The target is putative ankyrin repeat protein FPV223 from Fowlpox virus.

Target sequence: MNVLKLLCKYHVDINISSHSSGRTSLHYAVLFNHKRALSFLLARGADVFKKDACMCTPLYYAMLSDQRDMVTMLLHSKKYIVKFRNKLDLHNAIETGNIKVIKTLLDNGVNENSVDKDGLTPLHYAVKYGNISIVKMFVIR

Starting minibinder sequence: SRKEILKEMFKKEIYKIKALMKSASDEDSDELTVVMFQVADYFLPLGLTLEEIKEIKYRIMNE

All structures and rankings here are computed predictions, not laboratory measurements.

The first candidate is V35E, in the binder's second helix, where Val35 rests against target Leu6 and Tyr10. It ranks worse than the starting design, which stays as the parent sequence. The mutant cannot be placed reliably on the target, so its contacts are unknown. A likely explanation is that glutamate has to shed water to sit beside these largely nonpolar side chains, and neither offsets its charge.

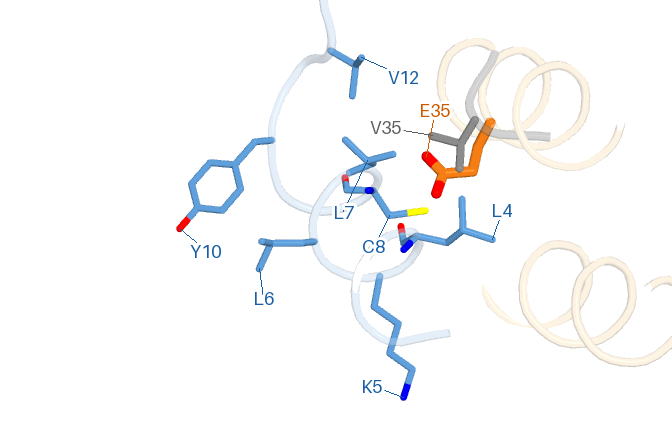
V35E, with the old side chain in gray, the new one in orange, and target residues including Leu6, Leu7 and Tyr10 in blue. These views use one predicted model apiece and draw its polar contacts as dashes; the discussion ignores those that don't recur across predictions.

T33Q lengthens a polar side chain on the same helix, where Thr33 lies against target His34. The ranking is about the same, and the parent sequence is kept. Gln33 holds that contact and adds a hydrogen bond to His34, while the binder's first helix picks up target Val3 and Leu7. The new bond may do little more than replace one to water.

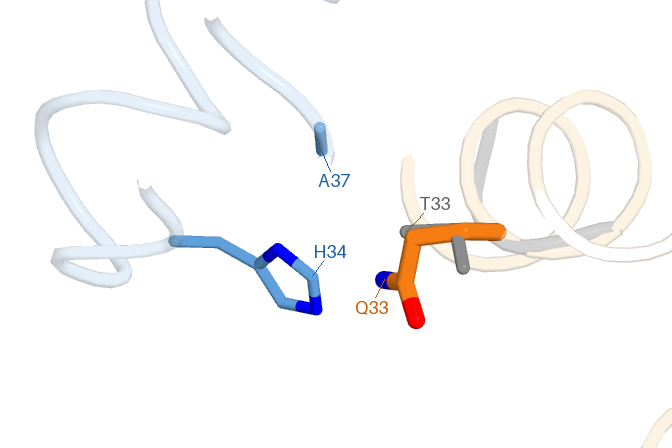
T33Q beside target His34 and Ala37.

E13K/E27Y/Q38K/D41F changes four binder residues together. Glu13 has no steady partner, Glu27 forms a salt bridge with target Arg44, and Gln38 grazes target Tyr10 and Ser25. Asp41 hydrogen-bonds to target Ser18, Ser21 and Tyr28, and also leans on that tyrosine.

This candidate ranks far worse and yields no dependable complex. Phenylalanine cannot accept hydrogen bonds from a cluster of hydroxyls as aspartate does, which makes D41F a natural suspect. However, E27Y also removes a charge pair, and the effects cannot be separated.

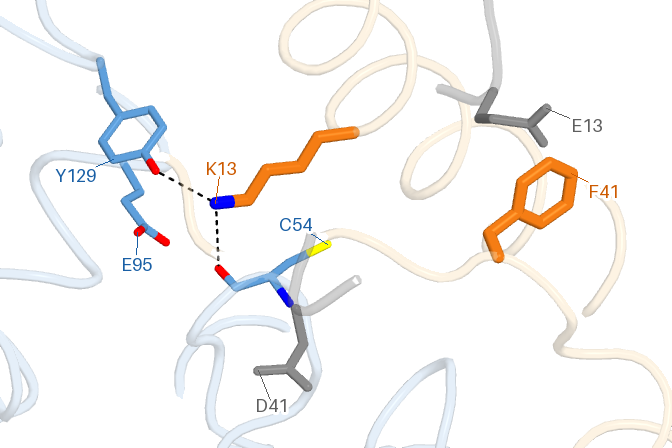
E13K and D41F, with the old binder overlaid on the new pose near target Cys54, Glu95 and Tyr129.

Binder Asp30 touches target Arg36 and Phe40 and forms a salt bridge with the arginine. D30N, which swaps its carboxylate for an amide, probably ranks worse than the parent sequence. The binder's placement becomes uncertain. Because asparagine is nearly the same size as aspartate, the missing charge is the likeliest cause of any decline.

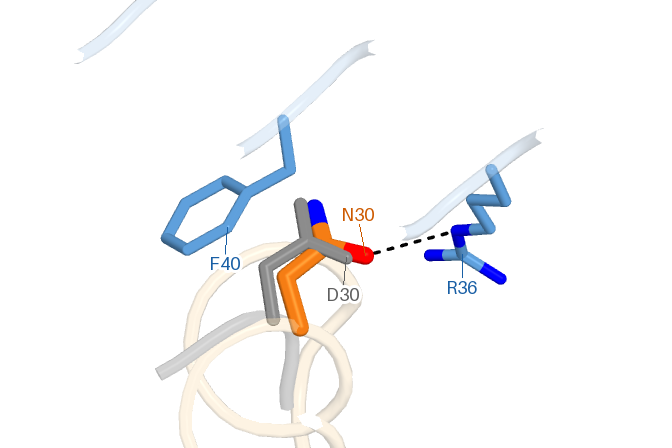
D30N next to target Arg36 and Phe40.

L44W puts a large ring late in the second helix, where Leu44 meets target Tyr28. It comes out level with the parent sequence and is not kept. Trp44 lies against target Ser20 and Ser21 instead. Elsewhere, the first helix gains contacts with target Val3 and Leu4, and binder Glu27 loses its salt bridge to target Arg44, so gains and losses may cancel.

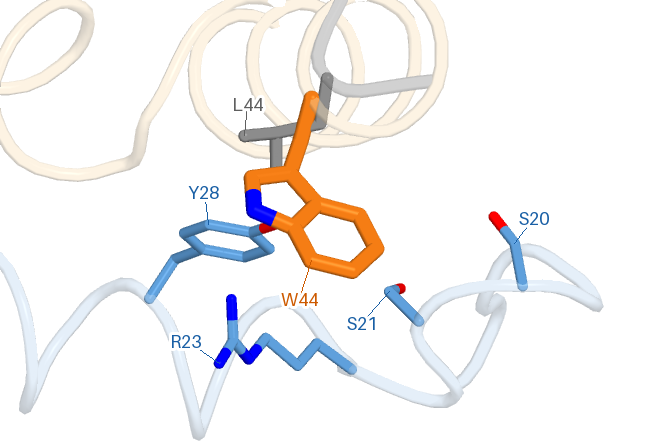
L44W among target Ser20, Ser21, Arg23 and Tyr28.

V34I adds one carbon to binder Val34, which nestles against target Phe40 and Leu41. The ranking hardly moves, so valine stays. Ile34 keeps both partners and also reaches target Ser25, while the links from binder Glu31 to target Arg44 and from binder Lys57 to target Phe32 drop out. This hydrophobic patch seems to accept a slightly larger branched side chain without rewarding it.

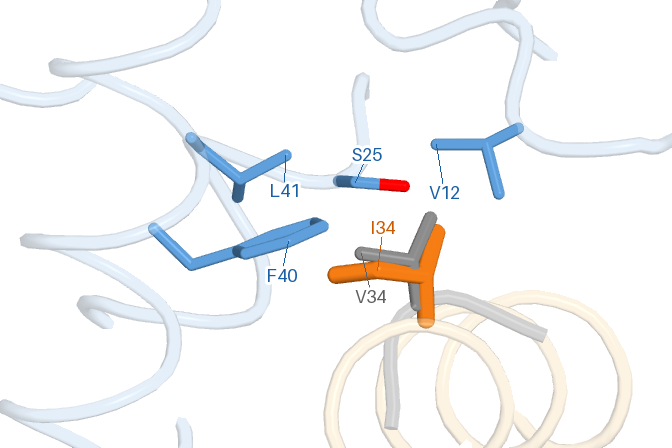
V34I with target Val12, Ser25, Phe40 and Leu41.

T33H returns to the binder threonine that sits against target His34. The candidate ranks worse, with no trustworthy arrangement to inspect. Since glutamine is tolerated here, extra size alone is an unlikely cause. A rigid imidazole may be harder to fit beside the target's histidine than a flexible amide chain.

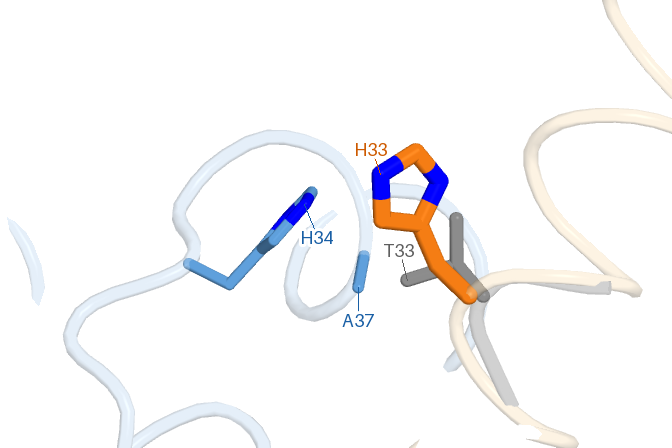
T33H near target His34 and Ala37, with the old binder superimposed on the new pose.

L20F/F37V/D41Y/K57L spans all three binder helices. Leu20 contacts target Val3, Lys57 contacts target Phe32, and Asp41 bonds to the target's hydroxyl cluster. Phe37 is surrounded by target Ser25, Tyr28, Ala29, Phe32, His34 and Ala37.

The combination ranks far worse, and no convincing binding mode emerges. Valine would probably leave much of the Phe37 pocket empty, and tyrosine is a bulky, neutral substitute for Asp41. Both are plausible causes, though neither is tested alone.

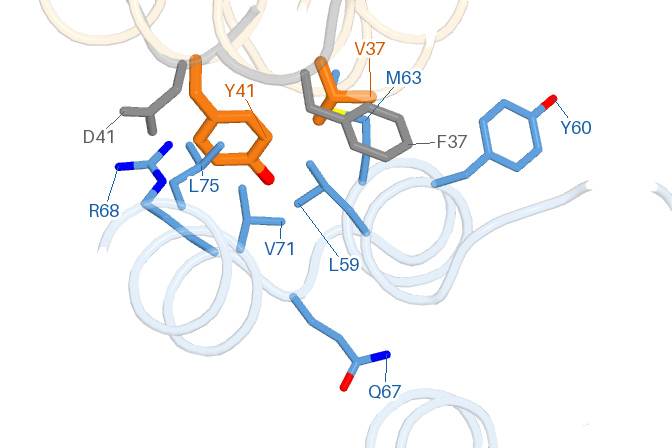
F37V and D41Y, with the old binder overlaid on the new pose near target residues including Leu59, Tyr60 and Met63.

K16D reverses a charge on the first helix, where Lys16 only brushes target Met1. It probably ranks worse, and the complex is poorly defined. So faint a contact does not explain the result. Aspartate is a poor helix former, so the cost could lie within the binder.

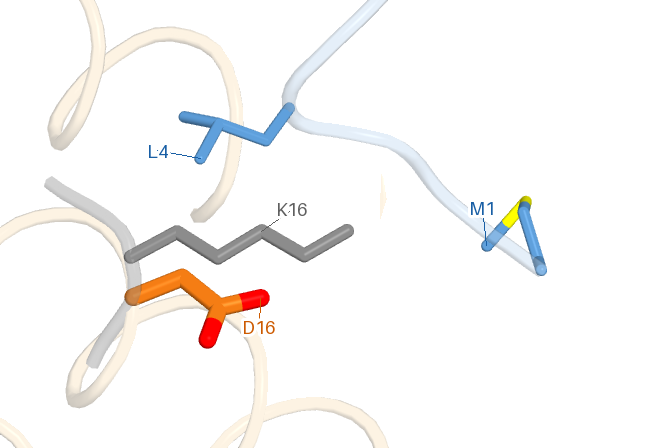
K16D near target Met1 and Leu4.

P45Y replaces a second-helix proline that just reaches target Ser20. There is no real change in rank, and the parent sequence stands. Tyr45 settles against target His19 and the binder shifts, gaining contacts with target Val3, Leu6 and Tyr10. The losses include binder Asp41's hydrogen bond to target Ser18 and binder Glu31's salt bridge to target Arg44, which suggests an even trade.

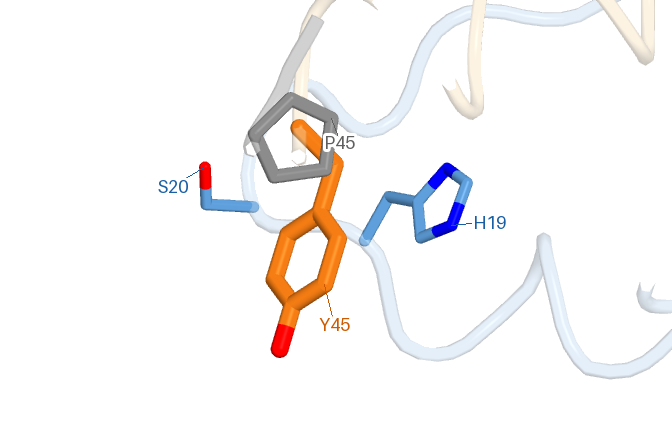
P45Y beside target His19 and Ser20.

D28Q alters binder Asp28, a second-helix residue with no lasting target contact. This candidate ranks better and becomes the parent sequence. Gln28 has no regular partner either, so the contacts offer no explanation. Glutamine suits a helix better than aspartate and may ease repulsion in this very acidic stretch of the binder.

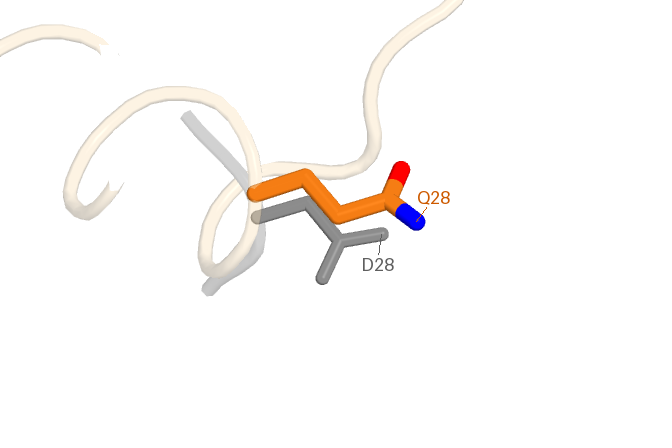
D28Q, with no target residue close enough to draw.

Next comes S23K/D26E/P45G/I53T. Binder Ser23 has no steady partner, Asp26 and Pro45 skim target Arg36 and Ser20 respectively, and Ile53 in the third helix presses against target Phe32. The set ranks better, and all four mutations join D28Q in the parent sequence.

Glu26 now forms a salt bridge with target Arg36, and binder Leu50 makes contact with target Leu31. Lys23 and Gly45 have no consistent partners, and Thr53 only grazes target Phe32. Glutamate's longer reach is an appealing explanation, but the credit belongs to the group.

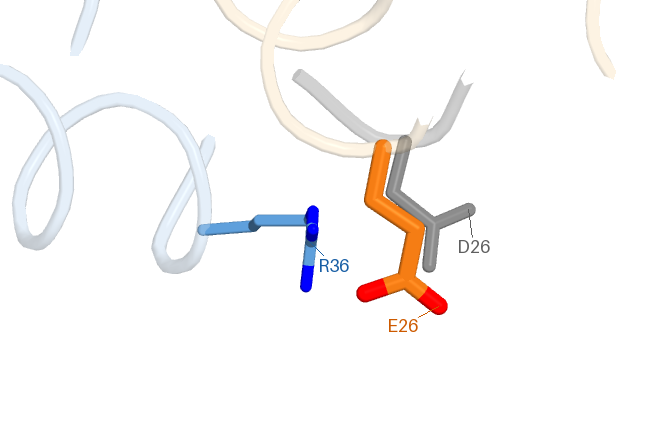
D26E facing target Arg36.

Binder Glu31 lies against target Phe40 and pairs with target Arg44. With E31L the design ranks about the same, so glutamate is retained. Leu31 gives up the salt bridge but touches target Leu7 as well as Phe40. Added hydrophobic contact may make up for the lost charge pair.

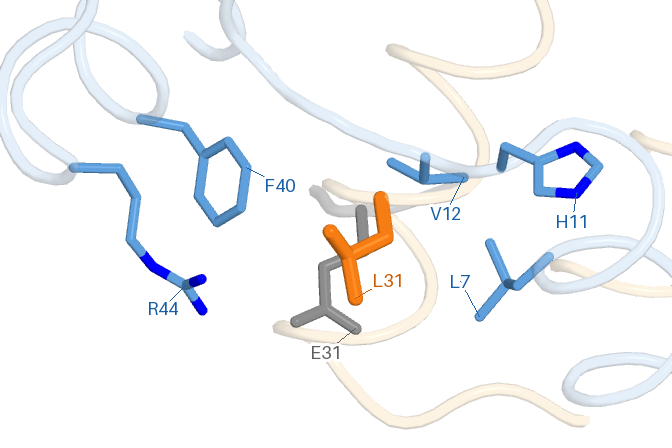
E31L among target residues including Leu7, Phe40 and Arg44.

K54Y changes a third-helix lysine that, in the current parent sequence, hydrogen-bonds to the backbone of target Leu31 and rests on target Phe32. The result is roughly a tie, and the mutation is not adopted. Tyr54 keeps only the Phe32 contact, and binder Leu50 loses target Leu31. New first-helix contacts with target Met1 and Val3 may compensate.

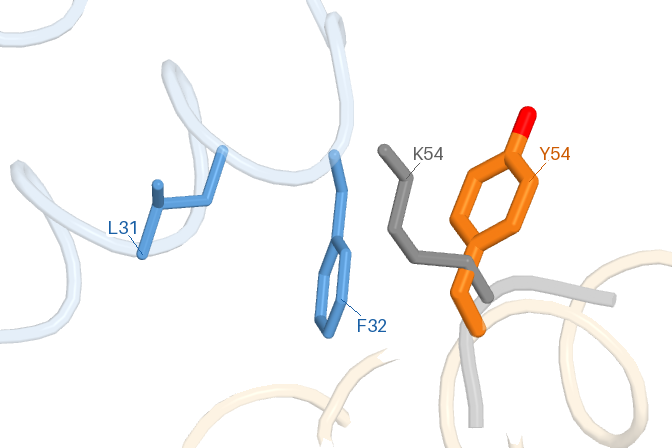
K54Y beside target Leu31 and Phe32.

K57S shortens binder Lys57, another neighbor of target Phe32. It ranks better and is carried into the parent sequence. Ser57 scarcely reaches the ring, while binder Lys54 now also fits against target Leu31. Removing a long, charged side chain one turn away may let Lys54 settle more closely.

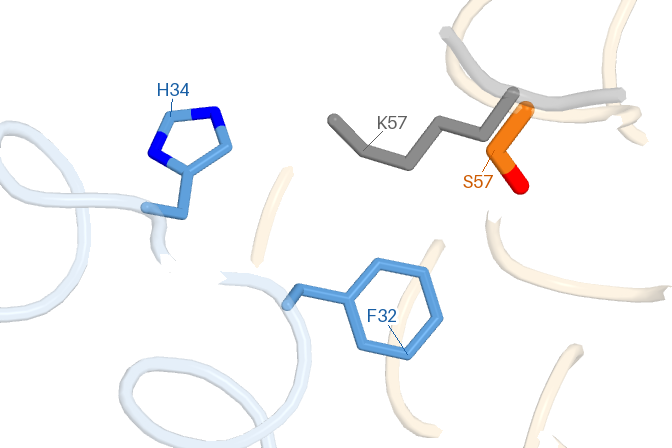
K57S near target Phe32 and His34.

D30Y puts an aromatic ring in place of binder Asp30, which still pairs with target Arg36 and touches target Phe40. This one ranks worse. Tyr30 contacts both residues but makes no salt bridge, and binder Val34 loses Phe40, although new contacts appear at target Leu7 and Tyr10. Together with the probable decline for D30N, this suggests that the negative charge matters at position 30.

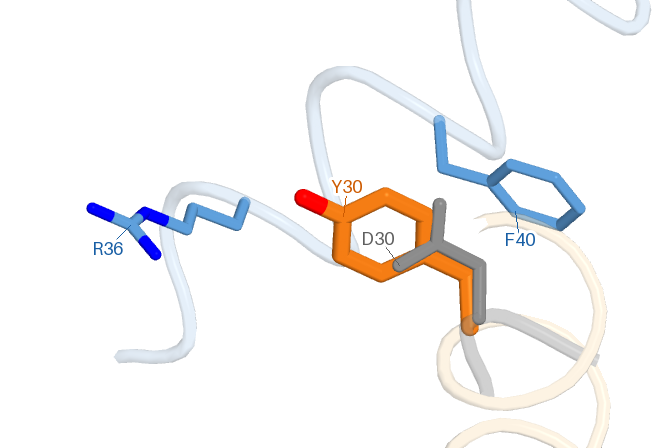
D30Y with target Arg36 and Phe40.

K54W revisits binder Lys54, which now lies against target Leu31 and Phe32 and bonds to the Leu31 backbone. The candidate ranks worse than the parent sequence. Trp54 retains only Phe32, and binder Glu31 loses target Phe40, while the first helix gains bonds to target Met1. Tyrosine gives up the same backbone bond without a clear penalty, so that loss alone is an incomplete explanation. Tryptophan may be too bulky, or the lysine may matter more once K57S is present.

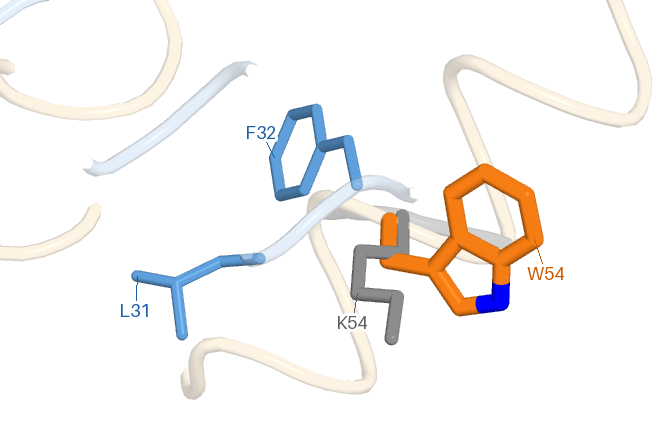
K54W next to target Leu31 and Phe32.

R59E reverses the charge of binder Arg59, a third-helix residue with no stable target partner. Its rank is essentially unchanged, and arginine stays. Glu59 does not engage the target either, which probably explains the indifference. Contacts gained elsewhere with target Val3, Leu7 and Phe32 bring no clear benefit.

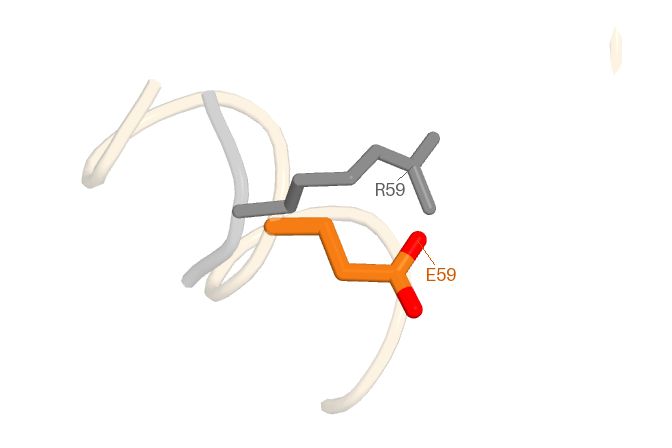
R59E, with no target residue near enough to show.

The best design overall is S23K/D26E/D28Q/P45G/I53T/K57S. It ranks far better than the start, and its interface is predicted with moderate confidence.

Final sequence: SRKEILKEMFKKEIYKIKALMKKASEEQSDELTVVMFQVADYFLGLGLTLEETKEISYRIMNE

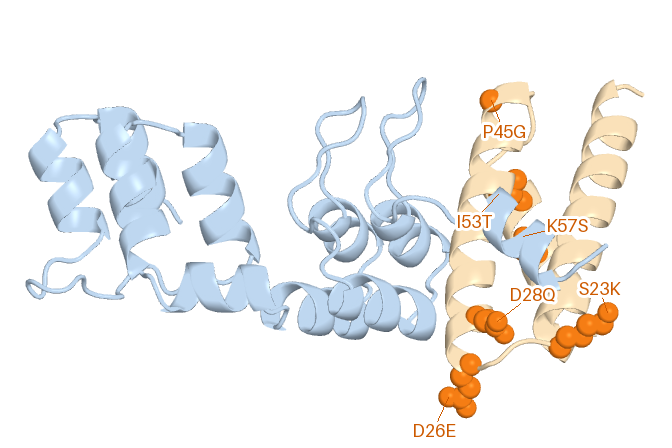
The final complex, with the target in pale blue, the binder in pale orange, and side chains that differ from the start as orange spheres.

For this target, the predictions favor a binder whose second helix carries most of the interface. An aromatic Phe37 fills the pocket around target Tyr28, Ala29, Phe32 and His34, and a branched hydrophobic residue at position 34, valine or isoleucine, covers target Phe40 and Leu41. Binder Leu32, Ala40 and Leu44 add nonpolar contact with target Leu7, Phe32 and Tyr28 respectively.

Acidic binder residues flank that core. Asp41 accepts hydrogen bonds from target Ser18, Ser21 and Tyr28, Glu26 and Asp30 pair with target Arg36, and Glu27 and Glu31 pair with target Arg44, although position 31 also tolerates leucine. Off the interface, glutamine is preferred to aspartate at 28. On the third helix, the favored arrangement has Leu50 and Lys54 against target Leu31, with a small serine at 57.

The predictions argue against glutamate at binder position 35, histidine at 33, tyrosine at 30 and tryptophan at 54, and probably against asparagine at 30 and aspartate at 16. They also favor leaving Phe37 and Asp41 alone, though the evidence for those two comes from their contacts and from candidates carrying several mutations at once.